Client: Which surface of the target does this nanobody cover?

Consultant: It lies across a strand and a neighboring helix of a HicB family antitoxin, from a type II toxin-antitoxin system of an Omnitrophica bacterium. The sequence may be just one domain of that protein.

Client: Here is the target: MPNTIEIDGFEAAINYDSDLKMFRGEFLGMNGGVDFYARDSEDLEKEALLSLKVFFQMCQEDGVKPQKTD

And here is the starting nanobody: QVQLQESGGGLVQAGGSLKLSCTASGLTSSNVYLGWFRQIARKKREFVASIFWPSGKTNYLDSVKGRFIISRDDAKNTLYLQMNSLKPEDTAVYYCAAAVGLVYRGGTVVYNYWGQGTQVTVSS

In silico complex, binder last:
């Protein structure tokens, strides 16, 4: 099972939630939490993009950089 | 495009019950939290209850636990708040809210859509 995938140039960790019978994704290295759930790989990308869009909008409104700097 | 419409508010005697409804339209994802907040006059909006739509897992403000029950009807995209054993301090405008796109600020999910509110008044 792949532990990470790339969505729109951003890396997300993927785990299976057996209680929900869904994959759960969590974007890495972000200045905030950005999560998504899906039953299959097609929906994974769709839900990930939705969460990214919302996150970037929030970052723009807050004046915060989306990604952490290390 | 996402719209939330509350109903079911009104005047009720202390110890009584009310059931609030919130119809959601324009949702394109099941990756949402739906919740209830309330605002007492001249105070900040207060979290009351939430439900994570995919799992049905609920969360409650401590002072309403055991008295309020959040629930959903997936077929109607409708959220409910059953309010029992009402007290005068429960008097507030109650707002339905949605957190679409599971985004967190400091560990708290961001609610990005809000209804217009429905008044609940509890008289002694």
């Amino acid at each position: 099972m792949p532990n990470t995938i790339e969505i729109d140039g951003f890396e997300a960790a993927i785990n299976y939630d057996s209680d929900l019978k869904m994959f759960r994704g969590e974007f890495l290295g972000m200045n905030g939490g950005v999560d998504f759930y899906a039953r299959d790989s097609e929906d994974l990308e769709k839900e990930a993009l939705l969460s990214l869009k919302v996150f970037f909008q929030m970052c723009q409104e807050d004046g915060v950089k989306p990604q952490k700097t290390d | 495009q996402v719209q939330l419409q509350e109903s079911g508010g009104g005047l009720v005697q202390a110890g009584g019950s009310l059931k609030l409804s919130c119809t959601a339209s324009g949702l394109t994802s099941s990756n949402v939290y739906l919740g209830w907040f309330r605002q007492i006059a001249r105070k900040k909006r207060e979290f009351v209850a939430s439900i994570f739509w995919p799992s049905g897992k609920t969360n409650y403000l401590d002072s309403v636990k055991g008295r309020f029950i959040i629930s959903r009807d997936d077929a109607k995209n409708t959220l409910y708040l059953q309010m029992n054993s009402l007290k005068p301090e429960d008097t507030a405008v109650y707002y339905c809210a949605a957190a679409v796109g599971l985004v967190y600020r400091g560990g708290t999910v961001v609610y990005n859509y809000w209804g217009q509110g429905t008044q609940v008044t509890v008289s002694s």

Consultant: Numbering is sequential along each chain, with no antibody scheme. The binder's CDR3 pairs with the target's backbone at G33 and D35 and reaches the helix from S51 to D62. CDR1 and CDR2 gather around the target's Y37, with outlying contacts to E47 and L20. All structures and binding outcomes here are computer predictions, not measurements. Each step is compared with the parent, the best design so far.

Client: The first swap is N to D at position 31, in CDR1. The asparagine hydrogen-bonds to the backbone of the target's Y37 and rests against Y37 and E47.

Consultant: This is predicted to weaken binding sharply, and no reliable bound structure emerges. Aspartate lacks the amide's hydrogen-bond donor and brings a negative charge near the target's E47, so either could be responsible.

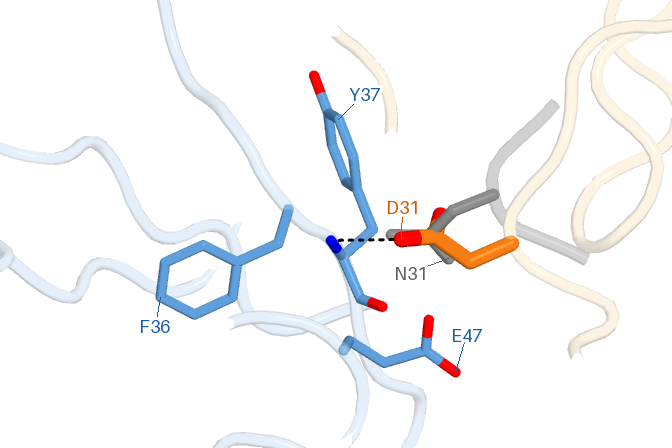
N to D at position 31 beside target F36, Y37 and E47, with the old side chain gray, the new one orange and target residues blue. Throughout, dashed lines are the polar contacts of just the one model drawn; the discussion ignores those that don't recur across predictions.

Client: What about L to A at position 102, in CDR3? The leucine lies against the target's D35 and Y37, while its backbone hydrogen-bonds to the D35 backbone and to S51.

Consultant: The calculation strongly disfavors it and cannot place the binder with confidence. The position looks sensitive, though without a dependable structure the cause is unclear.

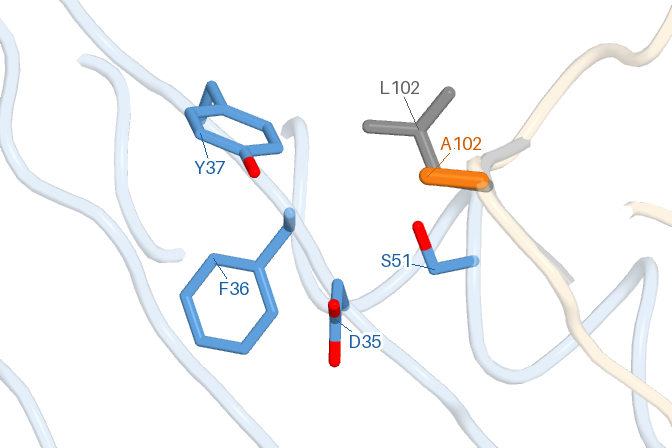
L to A at position 102, with target D35, F36, Y37 and S51.

Client: And L to H at position 102, replacing that same leucine?

Consultant: It underperforms badly in silico. Histidine keeps the backbone pairing and both neighbors, and adds a hydrogen bond to the target's D35, but the bond to S51 goes. Small gains elsewhere, such as binder P54 meeting target M22, do not compensate. A polar ring may sit awkwardly here.

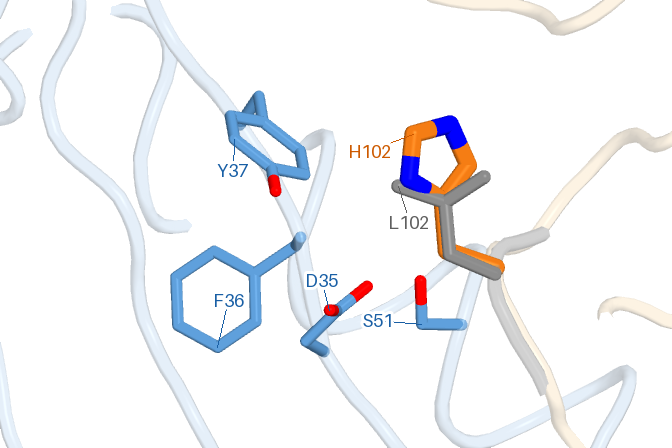
L to H at position 102, with target D35, F36, Y37 and S51.

Client: In CDR2, the serine touches the target's L20. How does S to L at position 55 fare?

Consultant: That swap is expected to hurt. Leucine touches the same target residue and finds no new partner, so the contacts do not explain the decline.

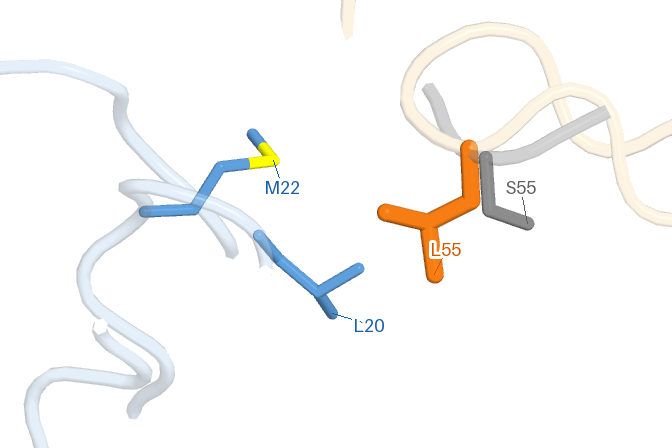
S to L at position 55, with target L20 and M22.

Client: Next is S to V at position 30, in CDR1, where the serine only grazes the target's E47.

Consultant: It is predicted to strengthen binding, and this design becomes the parent. Valine nestles against the target's M22, Y37 and R39. The binder's N31 now meets F36, and its contact with E47 becomes a hydrogen bond. A branched, nonpolar side chain probably covers the methionine and aromatic surface that serine leaves unused.

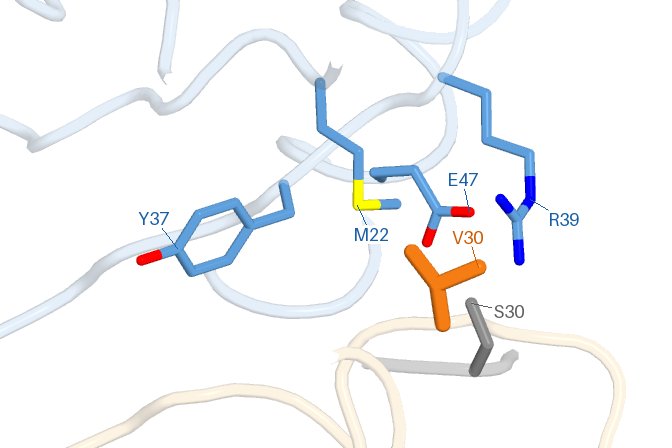
S to V at position 30, with target M22, Y37, R39 and E47.

Client: With V30 in place, what does L to A at position 102 do? The leucine still contacts the target's D35, Y37 and S51.

Consultant: Again it is predicted to destabilize the complex severely. This time there is a structure: alanine stays paired with the target's D35 but loses Y37, and the S51 bond passes to the binder's G101. Losing Y37 may contribute, without necessarily being the whole explanation.

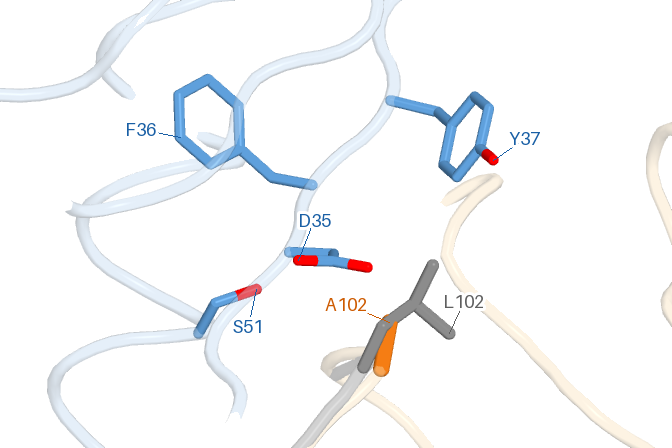
L to A at position 102 in the V30 parent, with target D35, F36, Y37 and S51.

Client: How about F to S at position 52? This CDR2 phenylalanine leans on the target's Y37.

Consultant: Predicted binding falls steeply. Serine makes no lasting contact with the target, which suggests that the fit between the two aromatic rings matters.

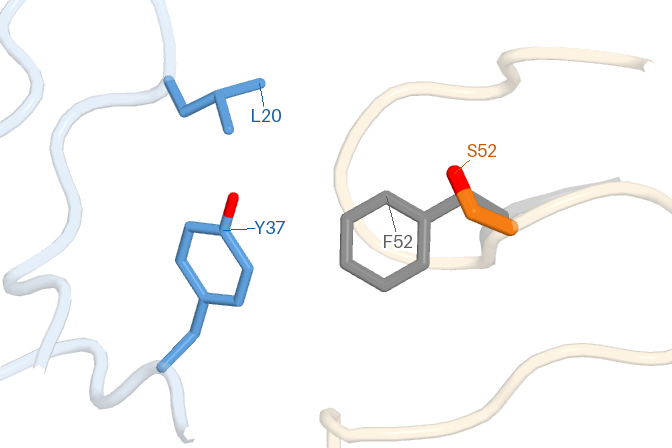
F to S at position 52, with target L20 and Y37.

Client: Then G to D at position 101, in CDR3. The glycine just brushes L50, S51 and V54 on the target's helix.

Consultant: That is heavily disfavored by the calculation, which yields no trustworthy complex. Glycine's light contact may mean that the loop passes too close to the helix to admit a side chain.

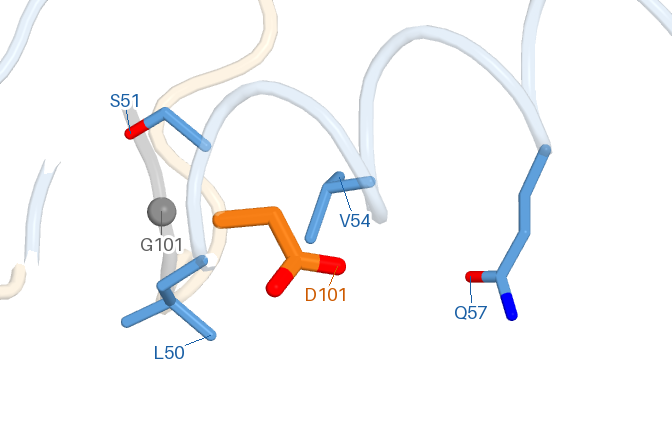
G to D at position 101, laid onto the parent's pose, with target L50, S51, V54 and Q57.

Client: What of L to G at position 102, removing the side chain that rests on the target's D35 and Y37?

Consultant: The prediction is essentially unchanged, so the parent stays. Glycine keeps the backbone pairing, binder N31 and Y104 gain hydrogen bonds to the target's D35, and binder G101 takes over the S51 bond. Meanwhile CDR1 loses contact with F36, R39 and the Y37 backbone. Leucine's bulk is therefore not indispensable. Perhaps glycine's flexibility permits a compensating rearrangement that alanine does not.

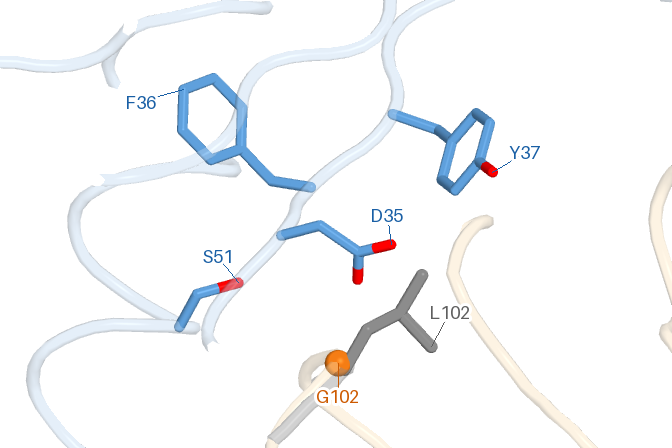
L to G at position 102, with target D35, F36, Y37 and S51.

Client: Take G to S at position 101, the glycine that skims the target's helix.

Consultant: This is expected to hurt a great deal. Serine presses against the target's S51 and V54, and binder L102 loses its backbone bond to S51. Even a small side chain seems to nudge the loop out of place.

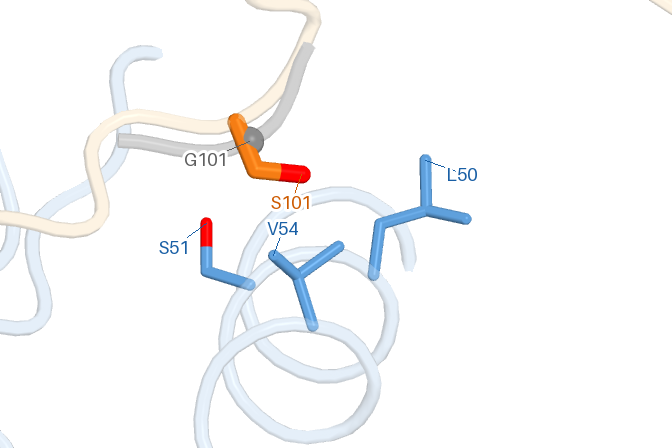
G to S at position 101, with target L50, S51 and V54.

Client: And G to F at position 101, beside the target's L50 and V54?

Consultant: It falls far below the parent in silico, with no credible binding arrangement. Those neighbors are hydrophobic, but there is probably no room for a ring.

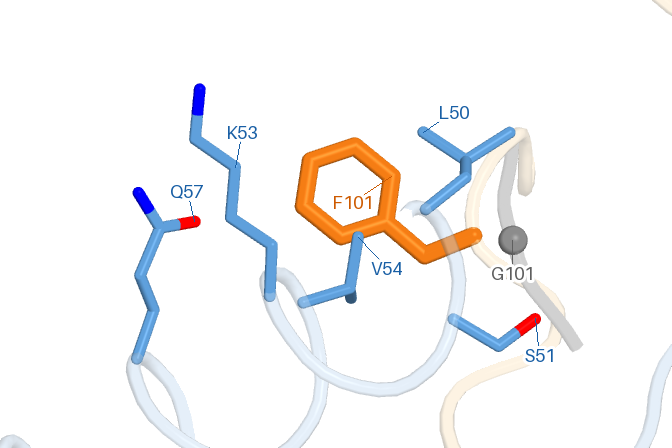
G to F at position 101, laid onto the parent's pose, with target L50, S51, K53, V54 and Q57.

Client: In CDR1, the serine hydrogen-bonds to the target's E47. What happens with S to R at position 29?

Consultant: The swap is predicted to weaken binding. Arginine could in principle pair with glutamate, but it finds no stable partner. Binder V30 also loses the target's R39, and binder N31 no longer rests against Y37. The short hydroxyl side chain seems a better geometric match.

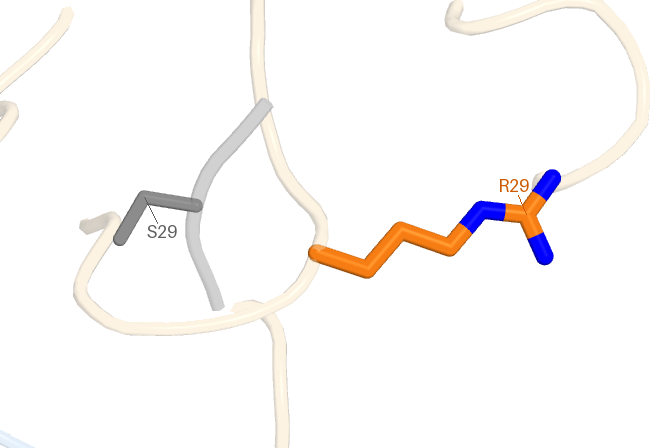
S to R at position 29, with the old binder laid onto the new pose and no target residue near enough to draw.

Client: Consider F to Y at position 52, adding a hydroxyl to the ring that meets the target's Y37.

Consultant: The calculation disfavors it by a wide margin. Tyrosine still meets that ring, but binder V30 loses the target's Y37 and R39. The hydroxyl may disturb how CDR1 and CDR2 share this patch, so being aromatic is apparently not enough.

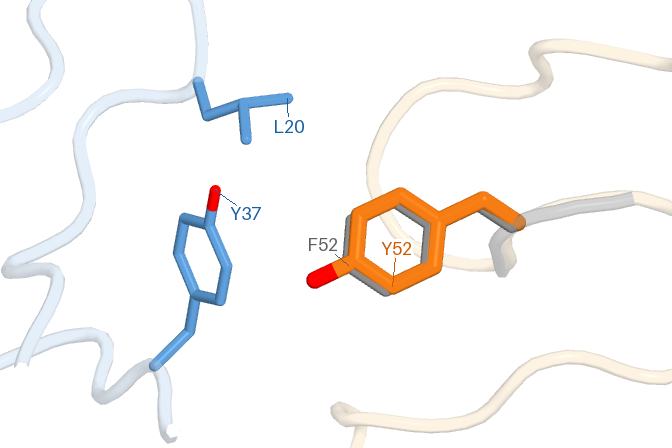
F to Y at position 52, with target L20 and Y37.

Client: What about Y to G at position 104? This CDR3 tyrosine pairs with the backbone of the target's G33 and lies over G33 and D35.

Consultant: It is predicted to destabilize the complex greatly. The backbone bond survives, but the ring's contacts vanish. Binder L102 loses the target's S51 and binder V30 loses R39, although binder V110 gains M58. The ring probably both covers the target and steadies the loop.

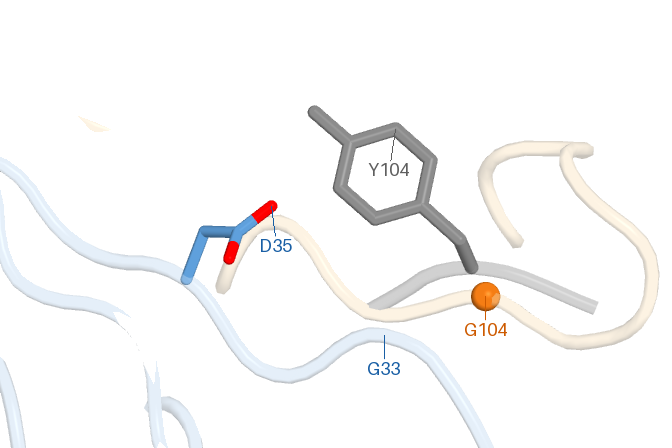
Y to G at position 104, with target G33 and D35.

Client: Next door is V to A at position 103. The valine touches the target's S51, V54, F55 and M58.

Consultant: It outperforms the parent in silico and is carried forward, together with V30. Alanine retains only the target's V54 and F55, but binder Y104 gains a hydrogen bond to D35 and binder V110 reaches M58. The smaller side chain may let CDR3 settle more snugly.

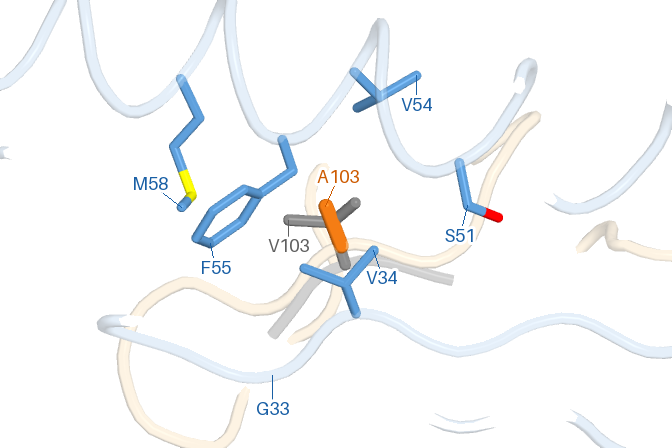
V to A at position 103, with target G33, V34, S51, V54, F55 and M58.

Client: On that parent, how does L to Q at position 102 do? The leucine still rests against the target's D35 and Y37.

Consultant: Binding is predicted to be much weaker. Glutamine keeps the backbone bonds and the target's D35 but loses Y37. Binder V30 loses Y37 too, and binder N31 drops its bond to E47. A polar side chain here seems to unsettle the cluster around the target's tyrosine.

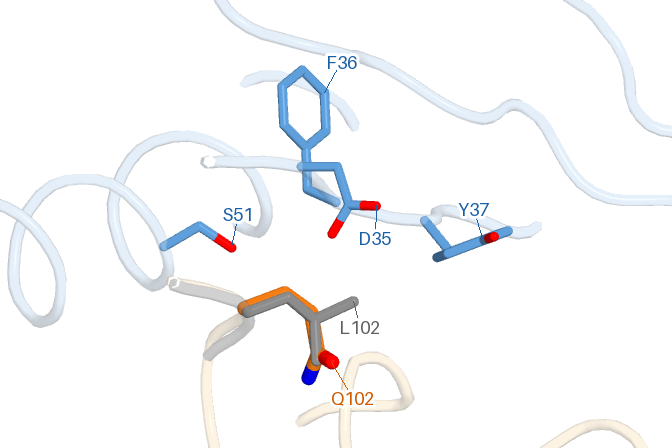
L to Q at position 102, with target D35, F36, Y37 and S51.

Client: And G to Q at position 101, where glycine lightly contacts the target's L50, S51 and V54?

Consultant: It is expected to hurt severely, and the bound structure is left uncertain. Charged, polar and aromatic replacements all fare alike, pointing to a lack of space or a backbone shape that needs glycine.

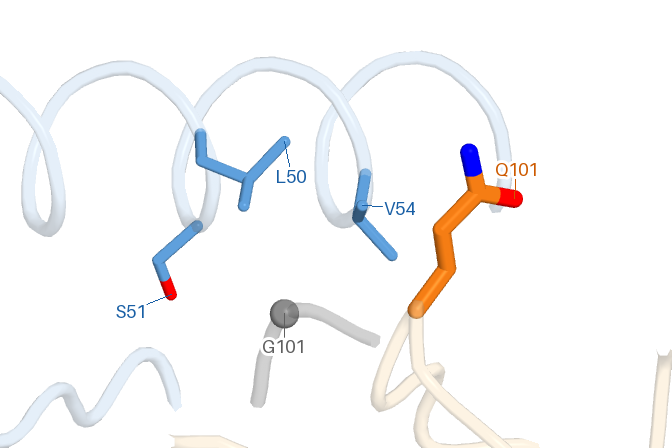
G to Q at position 101, with target L50, S51 and V54.

Client: What about L to Y at position 102, in place of the leucine against the target's D35 and Y37?

Consultant: This is strongly disfavored by the calculation, with no convincing complex. The ring may be too large or rigid for the site.

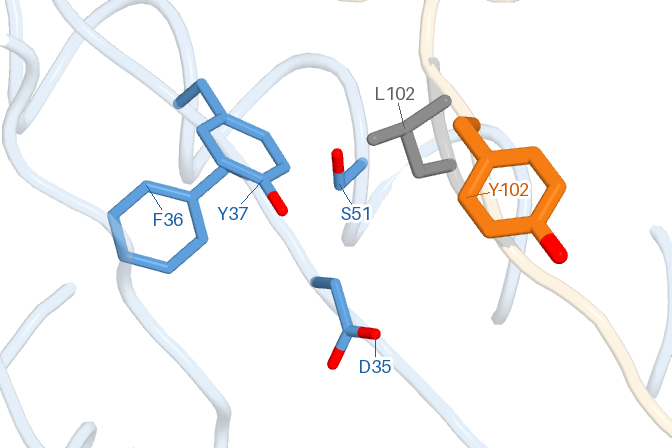
L to Y at position 102, with target D35, F36, Y37 and S51.

Client: Which design comes out best overall?

Consultant: The one combining S to V at position 30 with V to A at position 103. It is predicted to bind far better than the start, with a confidently modelled interface.

Its sequence is: QVQLQESGGGLVQAGGSLKLSCTASGLTSVNVYLGWFRQIARKKREFVASIFWPSGKTNYLDSVKGRFIISRDDAKNTLYLQMNSLKPEDTAVYYCAAAVGLAYRGGTVVYNYWGQGTQVTVSS

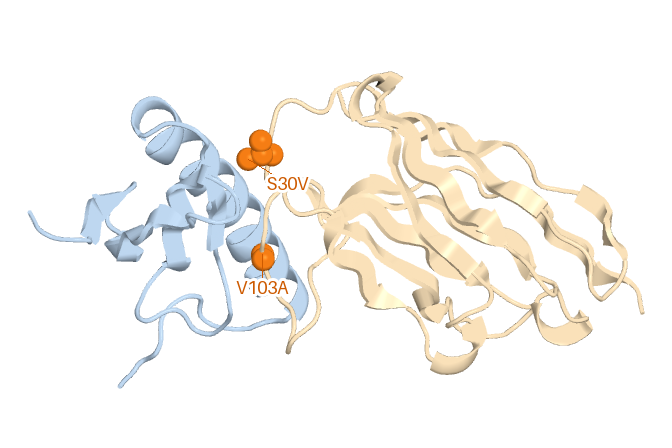
The final complex, with the target pale blue, the binder pale orange and the side chains that differ from the start as orange spheres.

Client: So what does this target want from a binder?

Consultant: The predictions favor a close-fitting CDR3 paired with the target's backbone at G33 and D35. In the binder, that means glycine at 101, leucine at 102 with glycine tolerated, small alanine at 103 facing the helix, and tyrosine's ring at 104. Binder R105 forms salt bridges with the target's E61 and D62, though no swap tests their value.

Around the target's Y37, the predictions favor nonpolar valine at binder position 30, a neutral amide at 31 and plain phenylalanine at 52, flanked by serines at 29 and 55. They argue against any side chain at 101, alanine or polar and aromatic replacements at 102, an acid at 31, serine or tyrosine at 52, stripping the ring from 104, and extra bulk at 29 or 55.